User: A tryptophan sits on a helix of this head decoration protein from Fusobacterium. How does my antibody Fv meet it?

Target sequence: MNLVKNVATYDTKVLKISGPLGKNFTLKSGEKTIQAGQLLSYDKETGKLVKYAKDTKLAFTIALEDADATSGDVPVLVAVPGTVFNSAEVKGADLESDFNVVKELWENGIILEEVK

Starting Fv: VH: DVQLQESGPSLVKPSQTLSLTCSVTGDSVTSGSWSWIRKFPGNRLEYMGFVPVRGFTYYNPSLKSRISITRDTSKNQYYLDLNSVTTEDTATYYCANLNLDYWGQGTLVTVSA VL: DIVLTQSPATLSVTPGNSVSLSCRASQSVLKQLHWYQQKSHESPRLLIKYASELESGIPSRFSGSGSGTDFTLSINSVETEDFGMYFCQQGYSPTLTFGGGTKLEIK

Structure prediction before any mutation:
């Protein structure tokens, strides 16, 4: 059995602090690998997720798991409205210099918090 | 350019519901995120909450049991309802966008018997 | 709640002199700190966003600095229209909070 339920973690890395389990979206083919915590944008032309890019895309959600879209579209579990996510685990943006990410996530019902 | 205007009663009796309207012009109420803020006598500002573009309305935890923020897309308005008011809810109430760079004029609401 | 402590509470200055206003946060807010001016019977006016970015239309004599917990608003060569209340506001937590304000008044 390769899966352990994440009811509690044994190290201090906590990705999602609280909130709903999440929802599958499609990660667009060609986005290659992403890690849990990857900041994602919504591509309204295709209805698929792409990696966030400062100044060109809006922060929409955060990946809750690793995924690999190198060879095609793949499902990826993402944060949904009501999620509180550990700000230290956000990947794909520098929250110090990328000022709008926090508010863009709030507009999608996702809150960032520090864990001690 | 976005303009915001508060409207509603200036006097409310204790235990009643305070209801305010913010009229938005120059932008759609559905394409932005919209806030209520109040300023008490003595210059203390309190953020009350916001309704986001998507997802659930956020409320200041200190007000959560008494506050509701809603919107009406057909009128391009959003609303504040604050239940069970006391004299401590006397304040100037502002509507604003989430970034707090556009504010209404403010409306003074007095809670008095 | 993230508490913002502004100092001094009142600052008396002769026009032409420069001043600095302090805002200290109870925990890091990164650069999610903003400065507002409010004159009597007016709505708050955004001056500085994200600690140091001057809002469009605000005179260049206003500047901001800081990150994390310690922030400063500076006014170089205060003018008579600058007198009024100044508030800092954090935007890191969705429970947005404001400082208690600094009153800038003529000496």
């Amino acid at each position: 059995m390769n899966l352990v339920k994440n009811v509690a973690t044994y190290d201090t890395k906590v990705l999602k602090i609280s909130g709903p389990l999440g929802k599958n979206f499609t990660l667009k083919s060609g986005e290659k690998t992403i890690q849990a915590g990857q900041l994602l944008s919504y591509d309204k032309e295709t209805g698929k997720l792409v990696k966030y890019a400062k100044d060109t895309k809006l922060a929409f959600t955060i990946a809750l798991e690793d995924a690999d879209a190198t060879s095609g579209d793949v499902p990826v579990l993402v944060a949904v409205p009501g999620t509180v996510f550990n700000s230290a685990e956000v990947k794909g943006a520098d929250l110090e210099s990328d000022f709008n990410v926090v508010k863009e996530l709030w507009e999608n019902g996702i809150i960032l918090e520090e864990v001690k | 350019d976005v303009q915001l205007q508060e409207s509603g009663p200036s006097l409310v009796k204790p235990s009643q519901t305070l209801s305010l309207t913010c009229s938005v012009t120059g932008d759609s109420v559905t394409s932005g995120s919209w806030s209520w803020i109040r300023k008490f006598p003595g210059n203390r500002l309190e953020y009350m909450g916001f309704v986001p573009v998507r997802g659930f309305t956020y409320y200041n935890p200190s007000l959560k049991s008494r506050i509701s923020i809603t919107r009406d897309t057909s009128k391009n308005q959003y609303y504040l309802d604050l239940n069970s008011v006391t004299t401590e809810d006397t304040a100037t109430y502002y509507c604003a966008n989430l970034n707090l760079d556009y504010w209404g004029q403010g409306t003074l609401v007095t809670v008095s018997a | 709640d993230i508490v913002l402590t502004q100092s001094p509470a009142t600052l008396s200055v002769t026009p032409g002199n420069s001043v600095s206003l302090s805002c200290r946060a109870s925990q890091s807010v990164l650069k999610q700190l903003h400065w507002y001016q409010q004159k009597s019977h007016e709505s708050p006016r955004l001056l500085i966003k994200y600690a140091s970015e001057l809002e469009s239309g605000i005179p260049s004599r206003f500047s901001g600095s800081g990150s994390g917990t310690d922030f400063t608003l500076s006014i170089n060569s205060v003018e008579t229209e600058d007198f009024g209340m100044y508030f800092c506001q954090q935007g890191y937590s969705p429970t947005l909070t404001f400082g208690g304000g600094t009153k800038l008044e003529i000496k």

Model: That is W106, and H:F50, H:L98, L:P94 and L:L96 gather around it. CDR-H2 lies against neighbouring E107, while the light chain covers F99 on a loop. H: and L: mark the heavy and light chains, each numbered sequentially, and target residues have no prefix. All structures and outcomes here are computed, with effects judged by comparing modelled interfaces.

User: What does L:Q32F/L:Y92R do?

Model: Predicted affinity is lower. In CDR-L1, L:F32 rests against F99 and V102 but cannot make glutamine's hydrogen bond to the F99 backbone. In CDR-L3, L:R92 keeps the bond to S87 and adds a salt bridge with E114. Contacts with L95 and E96 also disappear, so the losses may outweigh the gains.

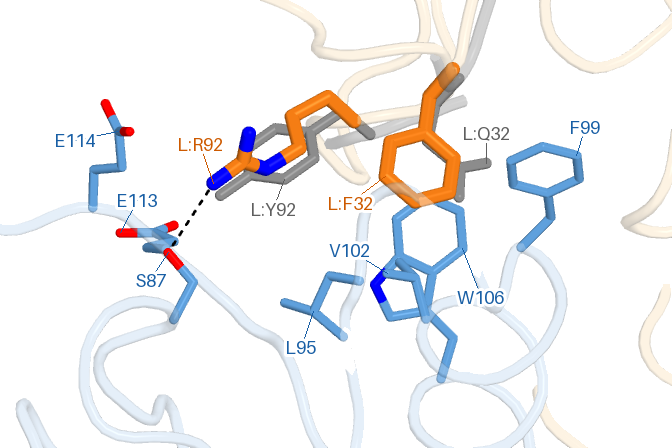
L:Q32F/L:Y92R near S87, F99, V102 and E114, with old side chains gray, new ones orange and target residues blue. Throughout, dashed lines are the polar contacts of just the one model drawn; a bond that most other predictions lack is treated as absent in the text.

User: And H:V53I/H:G55N in CDR-H2?

Model: Predicted affinity is about the same. Isoleucine leans on E107 as valine does, and asparagine finds no stable partner where glycine grazes P81. Neighbours gain contacts with E107 and G109, to no clear benefit. We keep the starting design.

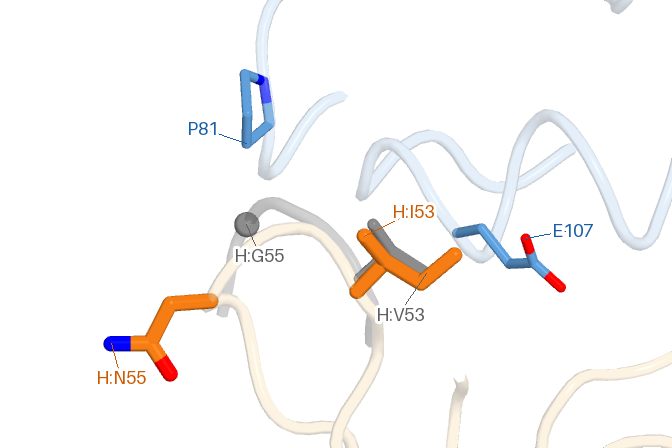
H:V53I/H:G55N beside P81 and E107.

User: What about L:E53D in CDR-L2?

Model: The predicted effect is neutral, so it is not kept. The shorter acid almost loses touch with F99, suggesting that glutamate's contact with the ring is worth little.

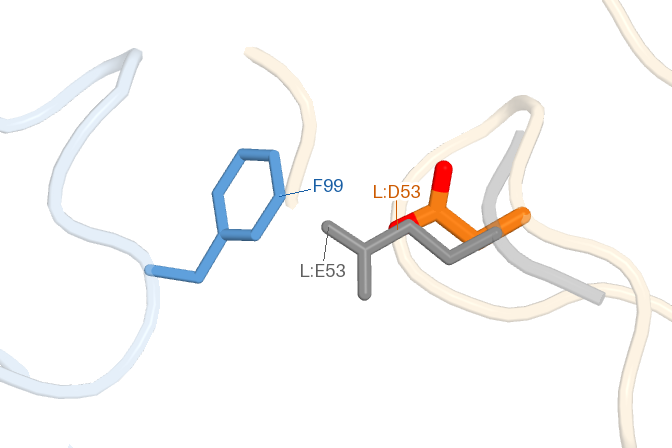
L:E53D beside F99.

User: L:Y50T, in the same loop?

Model: This is predicted to weaken binding. Threonine still reaches F99, and L:H34 joins it, but L:K31 loses that contact and L:Q32 moves its hydrogen bonding from the F99 backbone to those of L95 and D98. Tyrosine's broad ring probably holds F99 in a better arrangement.

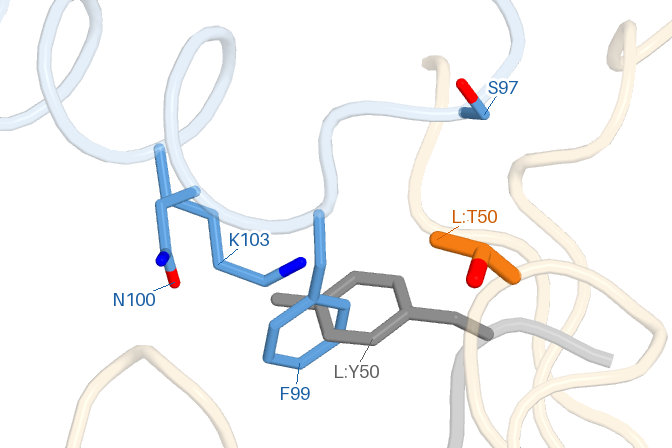
L:Y50T with S97, F99, N100 and K103.

User: How does H:S33E/L:L30T fare?

Model: Predicted affinity decreases sharply. The mutant has no reliable modelled placement, so its contacts are unknown. Originally, H:S33 in CDR-H1 touches E107, and L:L30 in CDR-L1 touches L95 and E96. Repulsion between glutamates or lost hydrophobic contact could be responsible.

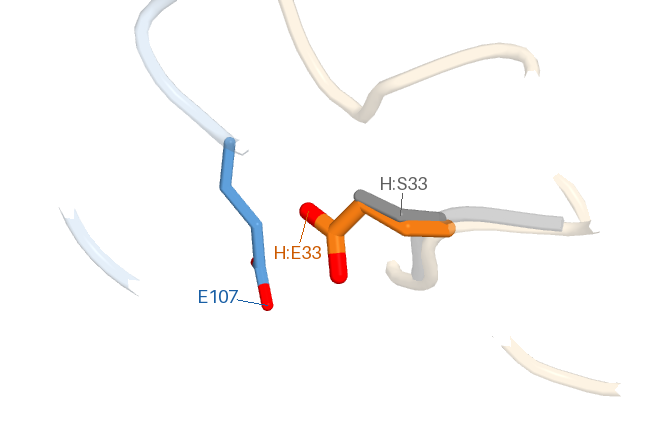
H:S33E near E107, with the mutant laid onto the earlier design's pose.

User: What happens with L:E53I/L:L96M?

Model: Predicted affinity increases, making this the best design so far. The partners are unchanged: F99 for L:I53, and W106 for L:M96 in CDR-L3. Isoleucine may suit an aromatic ring better than an acid does, and flexible methionine may fit the tryptophan more closely, but their contributions cannot be separated.

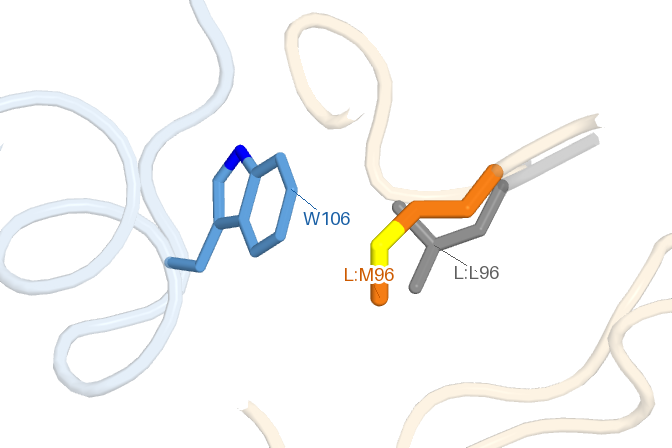
L:L96M against W106.

User: On that design, H:S33N/L:P94F?

Model: The pair is expected to hurt badly. Asparagine hydrogen-bonds to E107, which serine only brushes in this model, and L:F94 touches W106 and I111 as proline does. However, H:F50 loses W106 and H:P52 loses E107, so the added bulk may displace CDR-H2.

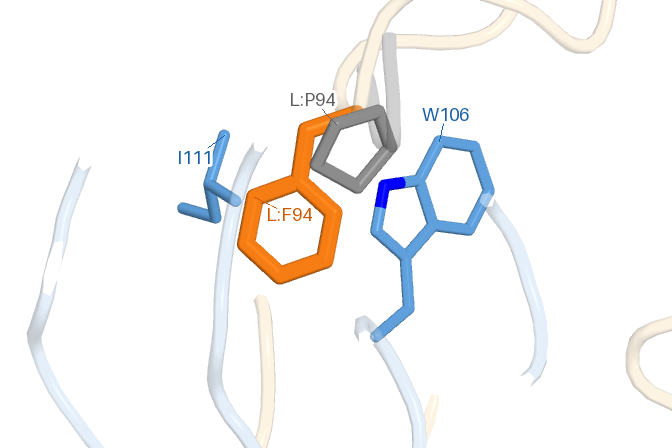
L:P94F beside W106 and I111.

User: H:R54W/H:N99G?

Model: Predicted affinity hardly moves, and neither mutation is kept. Like arginine here, tryptophan only skims E107 and N108, also brushing K44. Glycine in CDR-H3 gives up a hydrogen bond to K103. Either that bond matters little or the changes offset each other.

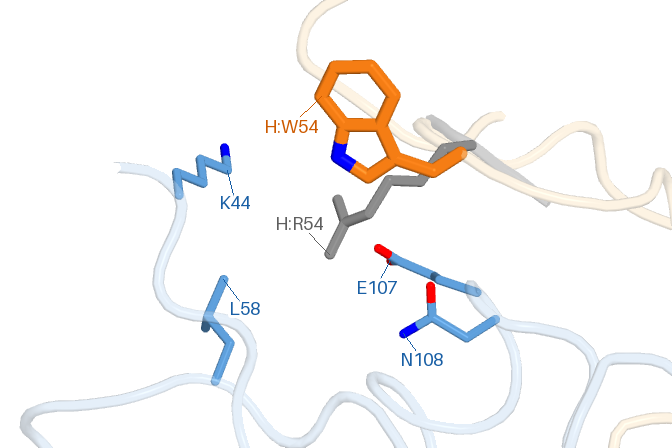
H:R54W near K44, L58, E107 and N108.

User: What does H:G55S do alone?

Model: It is predicted to strengthen binding and joins the best design so far. Glycine scarcely reaches E107, whereas serine nestles against N108 and hydrogen-bonds to the G109 backbone. The H:V53 backbone also gains a bond to E107. A small hydroxyl seems to fit this helix end in a way the earlier asparagine does not.

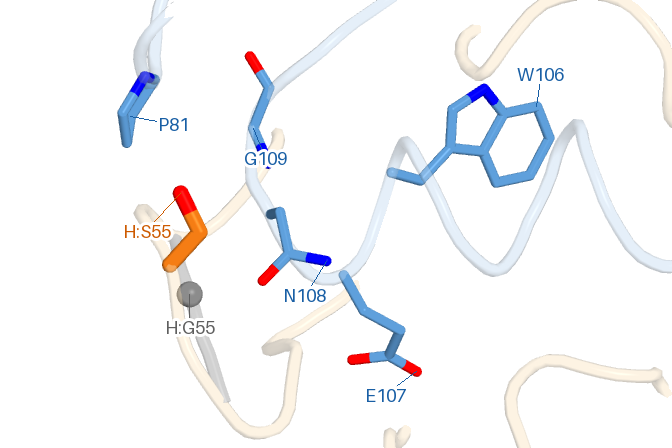
H:G55S with P81, W106, E107, N108 and G109.

User: Next, H:S33I/L:S28R?

Model: The predicted effect is negative. H:S33 now hydrogen-bonds to E107, and isoleucine offers only nonpolar contact. In CDR-L1, arginine replaces a faint touch on E114 with salt bridges to E96 and E114. H:R54 also pairs with E107, while L:K31 leaves E96. Exposed salt bridges often add little, perhaps too little to cover the losses.

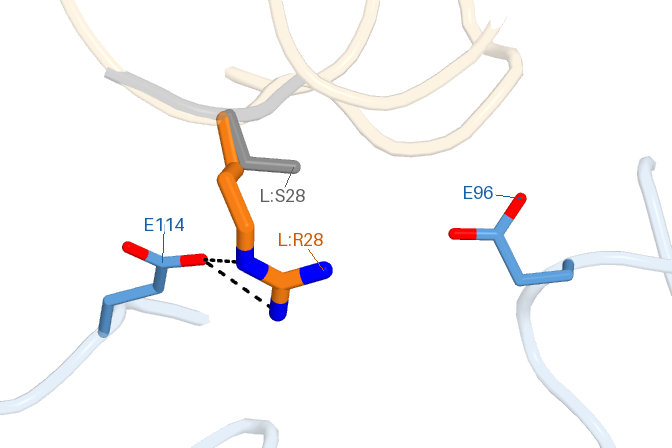
L:S28R with E96 and E114.

User: And L:S28R/L:G91W?

Model: Predicted affinity is far lower. Arginine forms the same bridges, L:Y50 gains a bond to N100, and tryptophan in CDR-L3 presses against K103 and W106, where glycine only grazes V102 and W106. These gains don't explain the drop, though crowding is possible.

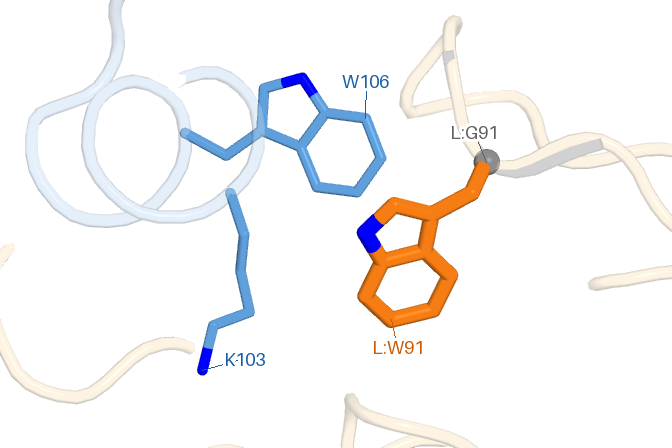
L:G91W beside K103 and W106.

User: What about H:S55G/L:Q32D?

Model: This mutant is predicted to weaken binding greatly. Glycine surrenders serine's hold on N108 and G109. Aspartate trades the F99 backbone bond for a salt bridge with K103, and both L:K31 and framework residue L:S67 lose E96. Damage on both chains probably contributes.

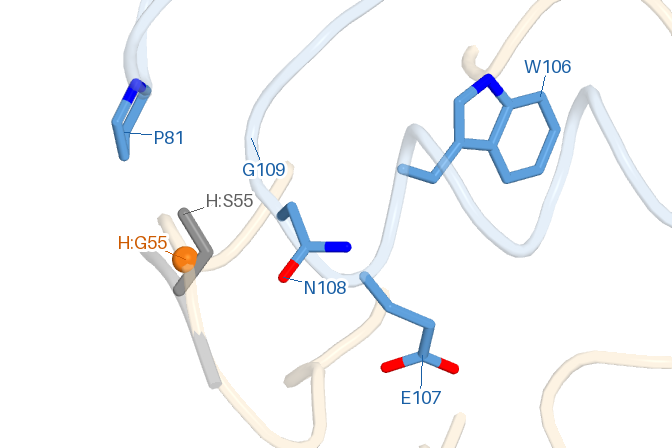
H:S55G with P81, W106, E107, N108 and G109.

User: H:S33A/L:Y92Q?

Model: Predicted affinity decreases. Alanine lacks the hydroxyl that bonds to E107, and glutamine loses tyrosine's bond to S87, making only glancing contact with V102 and W106. Either loss could account for it.

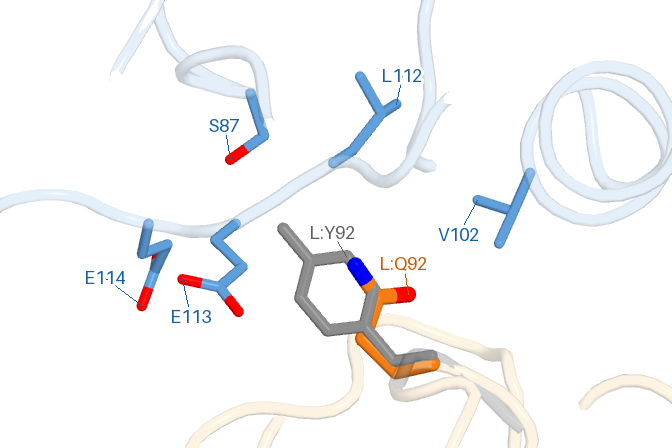
L:Y92Q with S87, V102, L112, E113 and E114.

User: How about L:L30Y/L:Y92F?

Model: Predicted affinity is higher, and this becomes the best design so far. Where leucine touches L95, L:Y30 spans S87, L95 and E96 and takes over the S87 hydrogen bond from L:Y92. L:F92 settles against S87, V102, L112 and E113. The L:S28 backbone gains a bond to E114, although L:K31 leaves E96. The rings appear to divide the polar and nonpolar work, so the credit belongs to the pair.

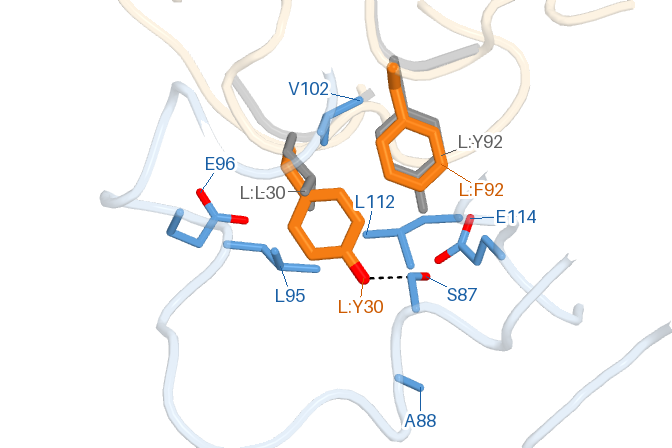
L:L30Y/L:Y92F among S87, L95, E96, V102 and L112.

User: From there, L:Y30D?

Model: The predicted effect is strongly negative, and the modelled complex is too uncertain to give contacts. Aspartate presumably cannot replace the ring's reach across S87, L95 and E96, and its charge may repel E96.

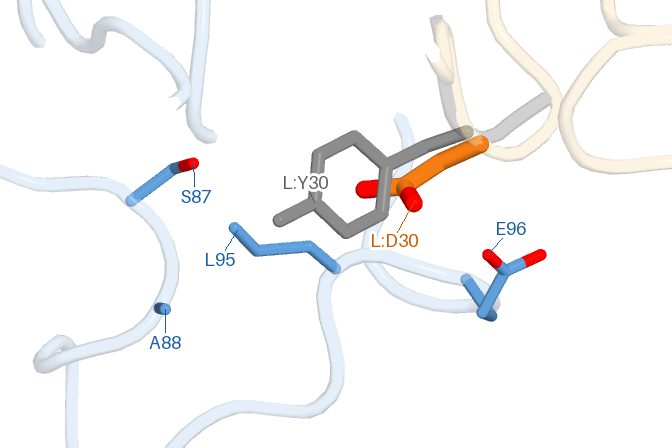
L:Y30D near S87, A88, L95 and E96, with the mutant laid onto the earlier design's pose.

User: And H:S33L alone?

Model: It is expected to hurt severely. Leucine touches W106 and E107 but loses serine's hydrogen bond, while H:P52 and H:V53 let go of E107. It probably wedges CDR-H2 away from the helix.

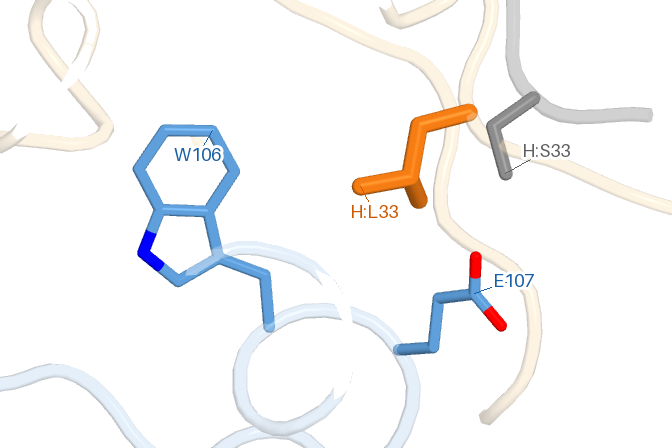
H:S33L beside W106 and E107.

User: Which design is best overall?

Model: The one carrying H:G55S/L:L30Y/L:E53I/L:Y92F/L:L96M. Its predicted affinity is far higher than at the start, and its interface is modelled with confidence.

Final Fv: VH: DVQLQESGPSLVKPSQTLSLTCSVTGDSVTSGSWSWIRKFPGNRLEYMGFVPVRSFTYYNPSLKSRISITRDTSKNQYYLDLNSVTTEDTATYYCANLNLDYWGQGTLVTVSA VL: DIVLTQSPATLSVTPGNSVSLSCRASQSVYKQLHWYQQKSHESPRLLIKYASILESGIPSRFSGSGSGTDFTLSINSVETEDFGMYFCQQGFSPTMTFGGGTKLEIK

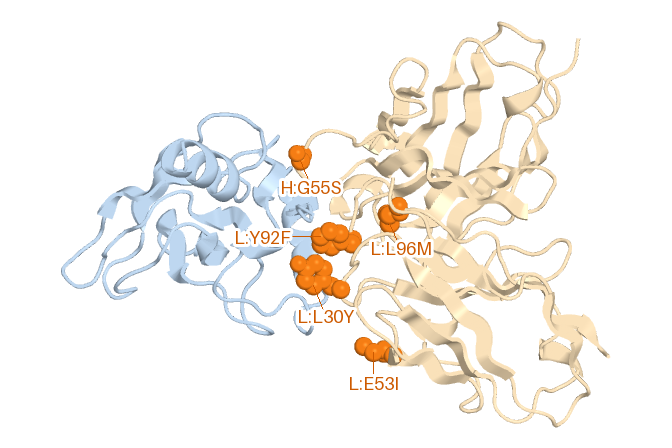
The whole final complex, target pale blue and binder pale orange, with side chains that differ from the start as orange spheres.

User: So what does this target want from a binder?

Model: The predictions favor hydrophobic cover for its aromatic residues. H:F50, H:L98, L:P94 and L:M96 surround W106. F99 takes an aromatic ring at L:Y50 and accepts a nonpolar neighbour at L:I53, while L:Q32 bonds to its backbone, a bond missing from several weaker-predicted mutants.

Along E107 to G109, they favor small hydroxyl side chains at H:S33 and H:S55. Every mutant replacing H:S33 fares worse, though only leucine is tested alone. Around S87, they favor paired aromatics: L:Y30 for the hydrogen bond and L95 contact, and L:F92 for V102 and L112.

They argue against an acid at L:Y30, shrinking L:Y50 and, less certainly, bulky rings at L:G91 or L:P94. Extra salt bridges are no shortcut either, since every mutant that gains one has lower predicted affinity.